# Fitting a nanobody to nicotinamide-nucleotide amidase

An arginine near the end of the last helix of nicotinamide-nucleotide amidase, from Bacteroidales, puts a long, positively charged side chain in a site rich in acidic residues. Our binder, a nanobody, faces this helix and a neighbouring strand. All structures and outcomes here are computed, and none has been checked by experiment.

The target sequence: MDIEIKAISKEINLLLWKNDETLSTAESCTGGMISSAITTFPGSSHFFKGGVISYTNEIKINVLGVRQETINKYTEVSEQTAREMVEGVRRLMDTTYGVAVTGFAGPGGGTAENPVGTIWIAVGDQYDVIVRKLEDNDGREKNMARAAAVALTMLKELLISRQKED

The starting nanobody: QVQLQESGGGLVEAGGSLRLSCLGSGLVSRIKTYGWFRQAPGKEREFVASIIWSAGLTNYADSVKGRFTISRDNAKNTVYLQMSSLKPEDTAVYYCAGRPSKEWDVWGQGTQVTVSS

Predicted starting complex, target first:
């Protein structure tokens, strides 16, 4: 595991513990890398309730509650799908925060509109869902690792934005 | 003890552009996220855009994506809303808001934007 990902995961652990808040994940192209990073440190069961690896559209729809209409109109690699994935997993797992990732890590699967490397990330709570699109293509493994690192960074920044001043 | 003051509203023709400004004063370090909201006559206040101050992470309502850009200037403690391709349905009072943590607790007085056809 990348040392950067470990450092971000440790910070997330501390913030969630401090506030007694909970987290769930909805992963597609990252295959569980975000969940794995979150659970690296002992005691993560205090805040991490679980995740769904929604690798197919069937699972996005049937387990996470992503609407068929959203996938028909925007595809599974879209901001709209990522938003519904994060909202769905938070509802399914009853968590304060959620992280969702959907995209084409490669080497195949891309389209003219969403080439390989196109990955949408959503991070949210009941107040906001923050999204980001990645477009770089450095091969499957690097694309997956970048998505996990960016997702964890976005989650950390959302957590920091929720901290009250002492 | 944070105060927000909007400026830059006015009358503009459809298709035109305006830039709104939101100046923060007082204990501004307490505000973690800034946002823009708008309220048309007879309508509920609706979210337009937000920015997490420290990271510059933005979020937009669907109705303004691709047309509006939220940004910040740390040195001036100012948040901007650059509005382009304005439509008559963008006519509203625009409010700047601050979120110290989870709730939008700090609000400006609002600035009127009127888009004529």
């Amino acid at each position: 595991m990348d040392i950067e990902i470990k450092a971000i995961s440790k910070e997330i652990n501390l913030l969630l513990w401090k506030n007694d808040e909970t987290l769930s994940t909805a992963e597609s192209c990252t295959g569980g890398m975000i969940s794995s990073a979150i659970t690296t440190f002992p005691g993560s069961s205090h805040f991490f309730k679980g995740g769904v690896i929604s690798y197919t559209n069937e699972i996005k729809i049937n387990v996470l509650g992503v609407r068929q209409e959203t996938i028909n109109k925007y595809t599974e690699v879209s901001e709209q799908t990522a938003r519904e994935m994060v909202e769905g997993v938070r509802r399914l797992m009853d968590t304060t925060y959620g992280v969702a990732v959907t995209g084409f890590a490669g080497p195949g699967g891309g389209t003219a509109e969403n080439p390989v490397g196109t990955i949408w990330i959503a991070v949210g709570d009941q107040y906001d869902v923050i999204v980001r699109k990645l477009e770089d293509n450095d091969g499957r493994e690097k694309n997956m690792a970048r998505a996990a690192a960016v997702a964890l960074t976005m989650l950390k920044e959302l957590l920091i934005s929720r901290q009250k001043e002492d | 003890q944070v105060q927000l003051q909007e400026s830059g509203g006015g009358l503009v023709e459809a298709g035109g552009s305006l830039r709104l400004s939101c100046l923060g004063s007082g204990l501004v370090s307490r505000i973690k996220t800034y946002g823009w909201f708008r309220q048309a006559p007879g309508k509920e206040r609706e979210f337009v855009a937000s920015i997490i101050w420290s990271a510059g992470l933005t979020n937009y309502a669907d109705s303004v994506k691709g047309r509006f850009t939220i940004s910040r200037d740390n040195a001036k403690n100012t948040v901007y809303l650059q509005m382009s391709s304005l439509k008559p349905e963008d006519t509203a009072v625009y409010y700047c808001a601050g979120r110290p943590s989870k709730e939008w607790d700090v609000w400006g007085q609002g600035t009127q934007v009127t888009v004529s056809s």

Numbering is sequential along each chain and follows no antibody scheme. The arginine is target R162, which shares its helix with E157, L158 and S161, while the strand carries D128, V129 and I130. Every substitution is in the nanobody, and each mutant is built from and compared with the reference, the best design so far.

## L57I

Problem: L57, in CDR2, rests against target I130. What happens when it becomes its isomer, isoleucine?

Solution: Predicted affinity is lower. I57 keeps I130 and also reaches target M154 and E157, but the nanobody's I52 loses its contact with target L158. Branching closer to the backbone may disturb the neighbouring packing, so the added contacts bring no net gain.

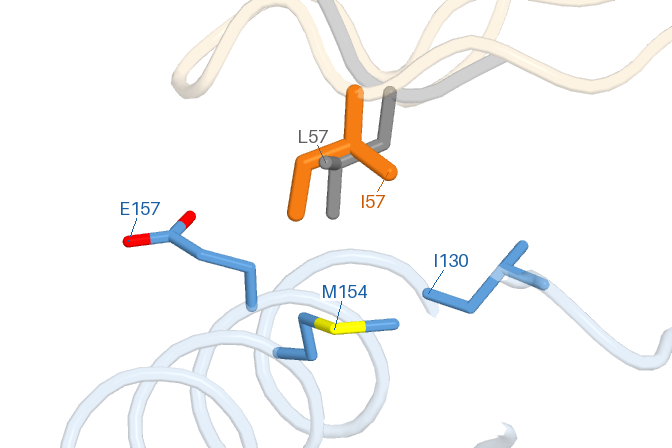
L57I beside target I130, M154 and E157, with the old side chain in gray, the new one in orange and target residues in blue. Only one of the repeated predictions is pictured each time, with dashes for its possible hydrogen bonds; only those that persist from model to model count as bonds in the text.

## I52Q

Problem: I52, also in CDR2, lies against L158 and S161 on the target helix. Can polar glutamine do the same job?

Solution: The substitution is predicted to be strongly deleterious. The mutant has no reliable docked position, so its contacts are unknown. An amide is plausibly a poor replacement for a hydrocarbon that covers a leucine.

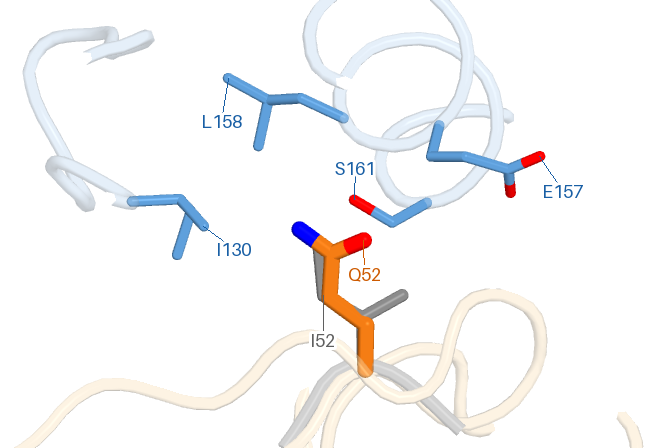
I52Q laid onto the earlier design's pose, near target I130, E157, L158 and S161.

## S29V and A55P

Problem: S29 in CDR1 only grazes target E165, while A55 in CDR2 sits against target E157. How do valine at 29 and proline at 55 fare together?

Solution: Predicted affinity falls sharply, and the placement of the nanobody becomes uncertain. Proline restricts the backbone and could distort CDR2, but its effect cannot be separated from the valine's.

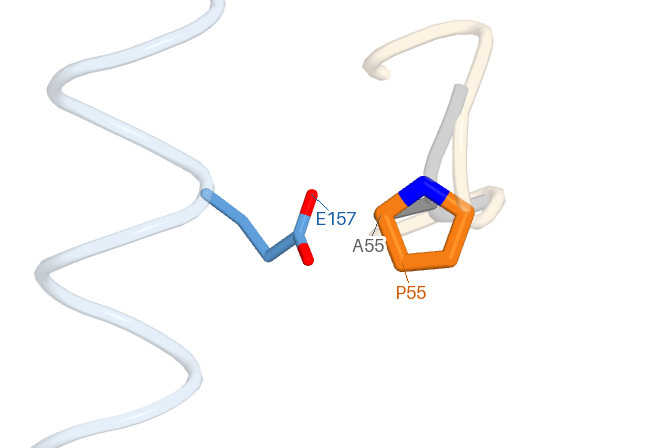
A55P next to target E157.

## I52V

Problem: Valine is hydrophobic and branched like isoleucine, but one carbon smaller. Can it stand in for I52 against target L158 and S161?

Solution: This mutant also has much lower predicted affinity, with no dependable binding mode. Taken with glutamine, it suggests that position 52 needs both the nonpolar character and the reach of isoleucine.

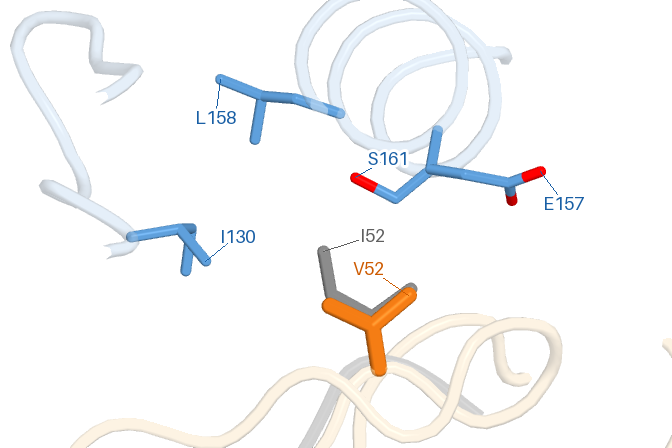
I52V near target I130, E157, L158 and S161.

## K32F and A55E

Problem: K32, in CDR1, leans on target S161 and forms a salt bridge with E165, while A55 touches E157. What follows from phenylalanine at 32 and glutamate at 55?

Solution: The pair is predicted to be highly deleterious, and no trustworthy complex emerges. Phenylalanine cannot form the salt bridge, and glutamate would put a negative charge beside target E157. Either could be responsible.

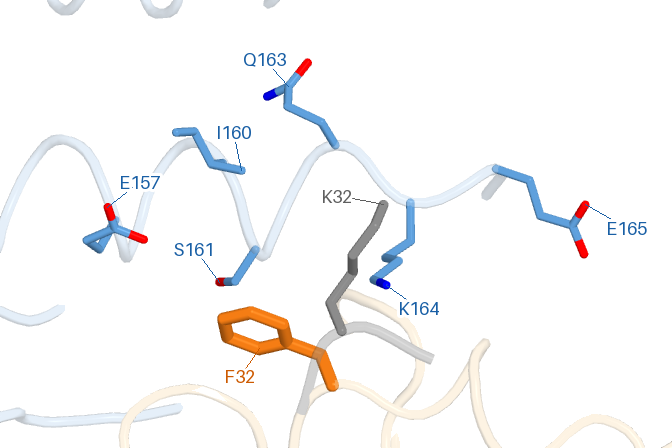
K32F with target residues including S161, K164 and E165.

## K32S and R99K

Problem: K32 pairs with target E165, and R99 in CDR3 pairs with target D128 while sitting near the like charge of R162. What do serine at 32 and lysine at 99 do?

Solution: Predicted affinity is far lower, and the docking is unresolved. Lysine preserves the charge at 99, whereas serine removes both charge and length at 32. That makes K32S the likelier cause, though it is not tested alone.

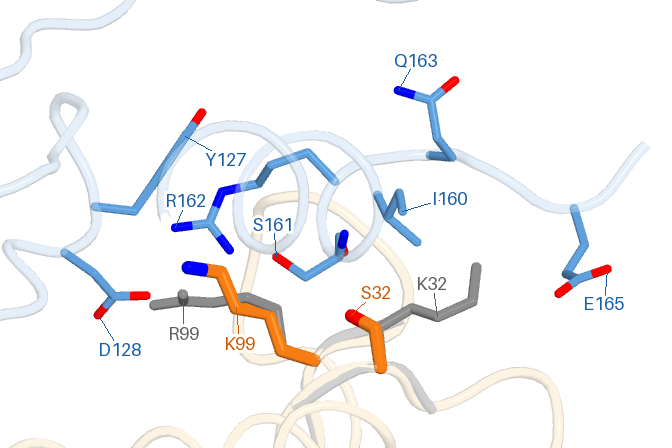
K32S and R99K laid onto the earlier design's pose, with target residues including D128, S161, R162 and E165.

## K102R

Problem: K102, in CDR3, makes a salt bridge with target E21 and lies along Y127. Is arginine interchangeable with it?

Solution: The swap is predicted to be deleterious. R102 retains both contacts and now presses against target R162, while framework K65 adds packing against target E79. Bringing two positive groups together may cost more than the extra contact returns.

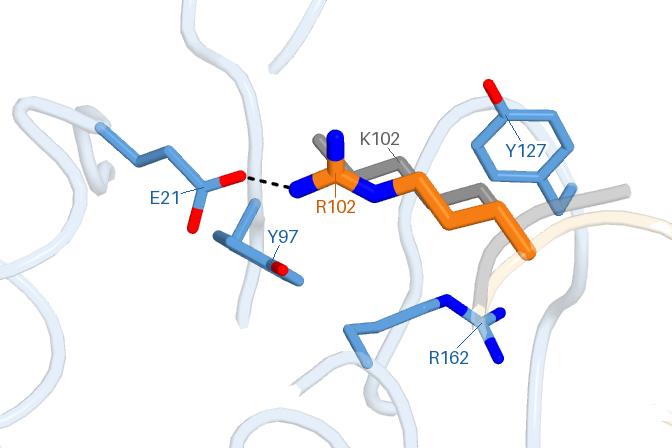
K102R among target E21, Y97, Y127 and R162.

## N59I and S101D

Problem: N59 in CDR2 hydrogen bonds to target R83 and the backbone of V129, and touches I130. S101 in CDR3 hydrogen bonds to the backbone of target R162. How does the interface respond to isoleucine at 59 and aspartate at 101?

Solution: Predicted affinity drops steeply, leaving no credible arrangement of the chains. Isoleucine's side chain cannot make hydrogen bonds, and a charged aspartate could be ill suited to a backbone carbonyl partner. The two effects cannot be told apart.

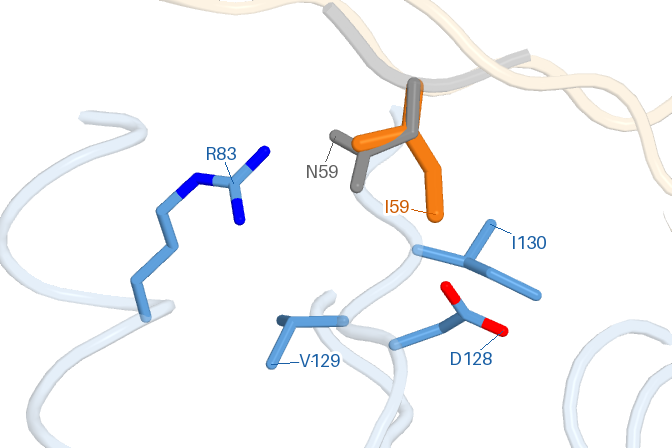
N59I beside target R83, D128, V129 and I130.

## S29H and S101W

Problem: S29 brushes target E165, and S101 bonds to the backbone of target R162. What if both gain rings, histidine at 29 and tryptophan at 101?

Solution: The double mutant has lower predicted affinity. H29 still hardly meets E165, while W101 keeps the hydrogen bond and packs against target R162 and K164. These contacts do not explain the decline.

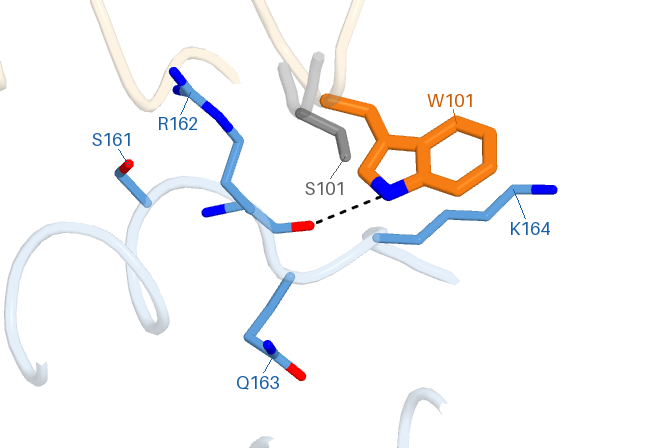
S101W near target S161, R162, Q163 and K164.

## T33W

Problem: T33, in CDR1, makes only glancing contact with target S161 and R162. What does a much larger tryptophan do here?

Solution: T33W is predicted to be beneficial, and this mutant becomes the reference. W33 packs against target D128, L158, S161 and R162 and hydrogen bonds to S161. The nanobody's S101 gains a backbone hydrogen bond to R162, although I52 loses L158 and K102 loses its salt bridge with E21.

The indole probably fills space between strand and helix that threonine leaves open. Its broad face suits leucine and the hydrocarbon stretch of arginine, while its NH can serve a polar partner such as serine.

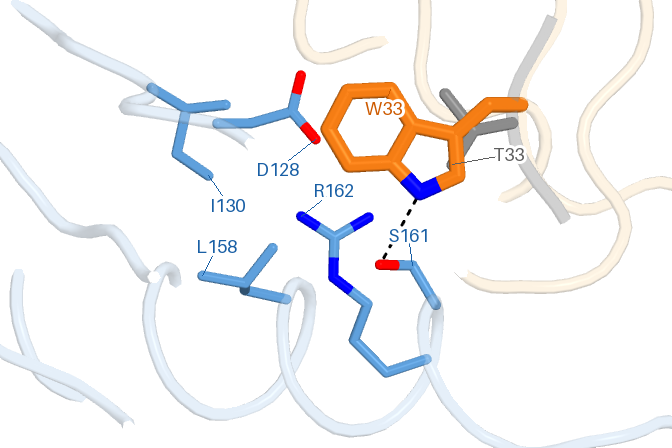
T33W among target D128, I130, L158, S161 and R162.

## R99Y

Problem: With W33 in place, R99 still pairs with target D128 close to the positive R162. How does uncharged tyrosine compare?

Solution: Predicted affinity is much lower, and the nanobody has no well-defined position. Tyrosine would remove the repulsion from R162 but also the salt bridge to D128, which seems to matter more.

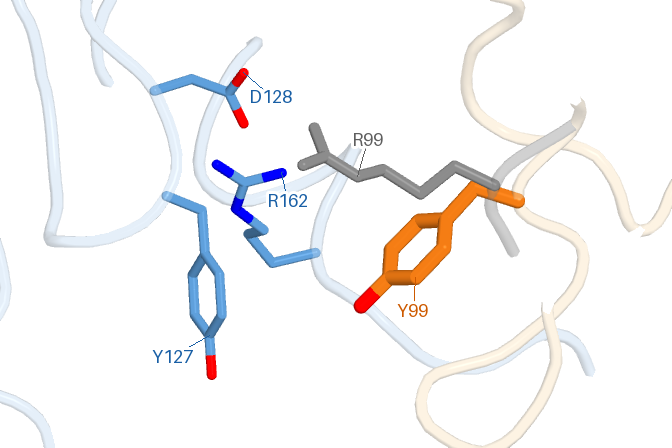
R99Y laid onto the earlier design's pose, near target Y127, D128 and R162.

## K102G

Problem: In the current reference, K102 rests on target Y127 without a salt bridge. What happens if glycine removes the side chain?

Solution: The change is predicted to be severely deleterious, with no convincing docked structure. Glycine gives up the packing on Y127 and may also make CDR3 too flexible.

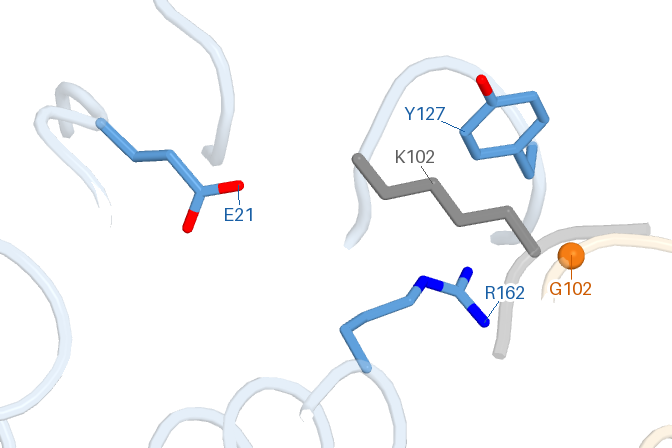
K102G near target E21, Y127 and R162.

## S29I and R99K

Problem: S29 now has no consistent contact with the target, and R99 pairs with target D128 near R162. What comes of isoleucine at 29 with lysine at 99?

Solution: Predicted affinity is higher, and both substitutions join W33 in the new reference. I29 just skims target E165, while K99 keeps the salt bridge to D128 and remains near R162. With contacts so little changed, the cause is unclear, and neither substitution can take sole credit.

R99K also appears in the unfavourable mutant with K32S. Its presence here adds to the suspicion on K32S, although that mutant also lacks W33 and I29.

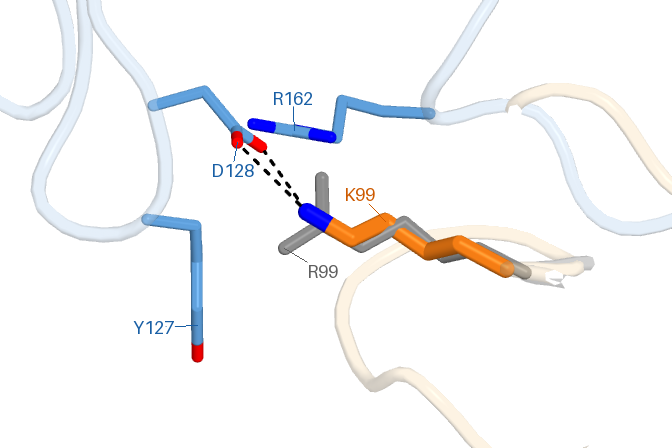
R99K beside target Y127, D128 and R162.

## R30H

Problem: R30, in CDR1, is only lightly in touch with target E165 in this reference. How does histidine fare there?

Solution: R30H is predicted to be deleterious, even though H30 packs more closely on E165. Histidine is mostly uncharged at neutral pH, so it may forfeit a longer-range attraction to the target's acidic tail.

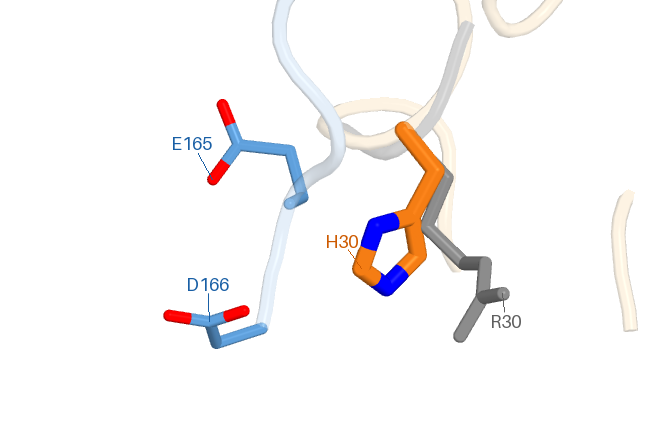
R30H next to target E165 and D166.

## K102F

Problem: K102 now lies against both target Y127 and R162. What does an aromatic phenylalanine make of these neighbours?

Solution: Predicted affinity is far lower. F102 touches the same residues, so the contacts alone do not account for the loss. Since arginine and glycine also fall short, the position may need lysine's particular combination of a slim, flexible chain and a compact charge.

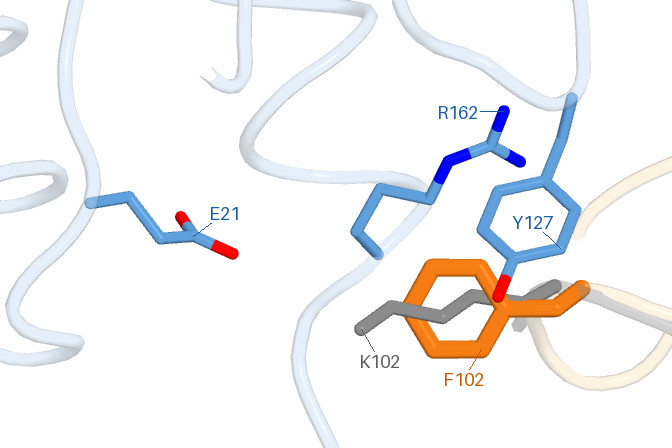
K102F near target E21, Y127 and R162.

## The final design

The best design overall carries S29I, T33W and R99K. Its predicted affinity is much higher than that of the starting nanobody, and its modelled interface is moderately confident.

Its sequence: QVQLQESGGGLVEAGGSLRLSCLGSGLVIRIKWYGWFRQAPGKEREFVASIIWSAGLTNYADSVKGRFTISRDNAKNTVYLQMSSLKPEDTAVYYCAGKPSKEWDVWGQGTQVTVSS

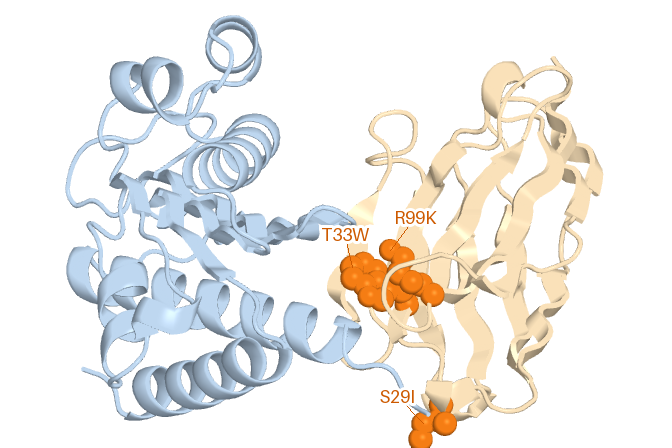
The whole final complex, with the target in pale blue, the nanobody in pale orange and the side chains that differ from the start as orange spheres.

## What this target wants from a binder

The predictions favor a large aromatic side chain between the target's strand and last helix. Nanobody W33 fills this role, covering target D128, I130, L158 and S161 and hydrogen bonding to S161. Nearby, they favor isoleucine at 52, against target I130 and S161, and leucine over isoleucine at 57.

Around this core, the favored design places positive side chains opposite target acids: K32 with E165, K99 with D128 and framework K65 with E79. Lysine is preferred at 102, along target Y127 and R162, and arginine over histidine at 30. The design also keeps a small A55 against target E157, and hydrogen bonds from N59 to R83 and V129 and from S101 to R162. Positions 32, 55, 59 and 101 change only in double mutants, so their individual importance is less certain, and K65 is never varied.

The predictions argue against shrinking I52 or making it polar, removing the positive charge at 99, or replacing K102. They also caution against choosing a side chain simply because it touches more of the target, since several mutants add contacts and still lose predicted affinity.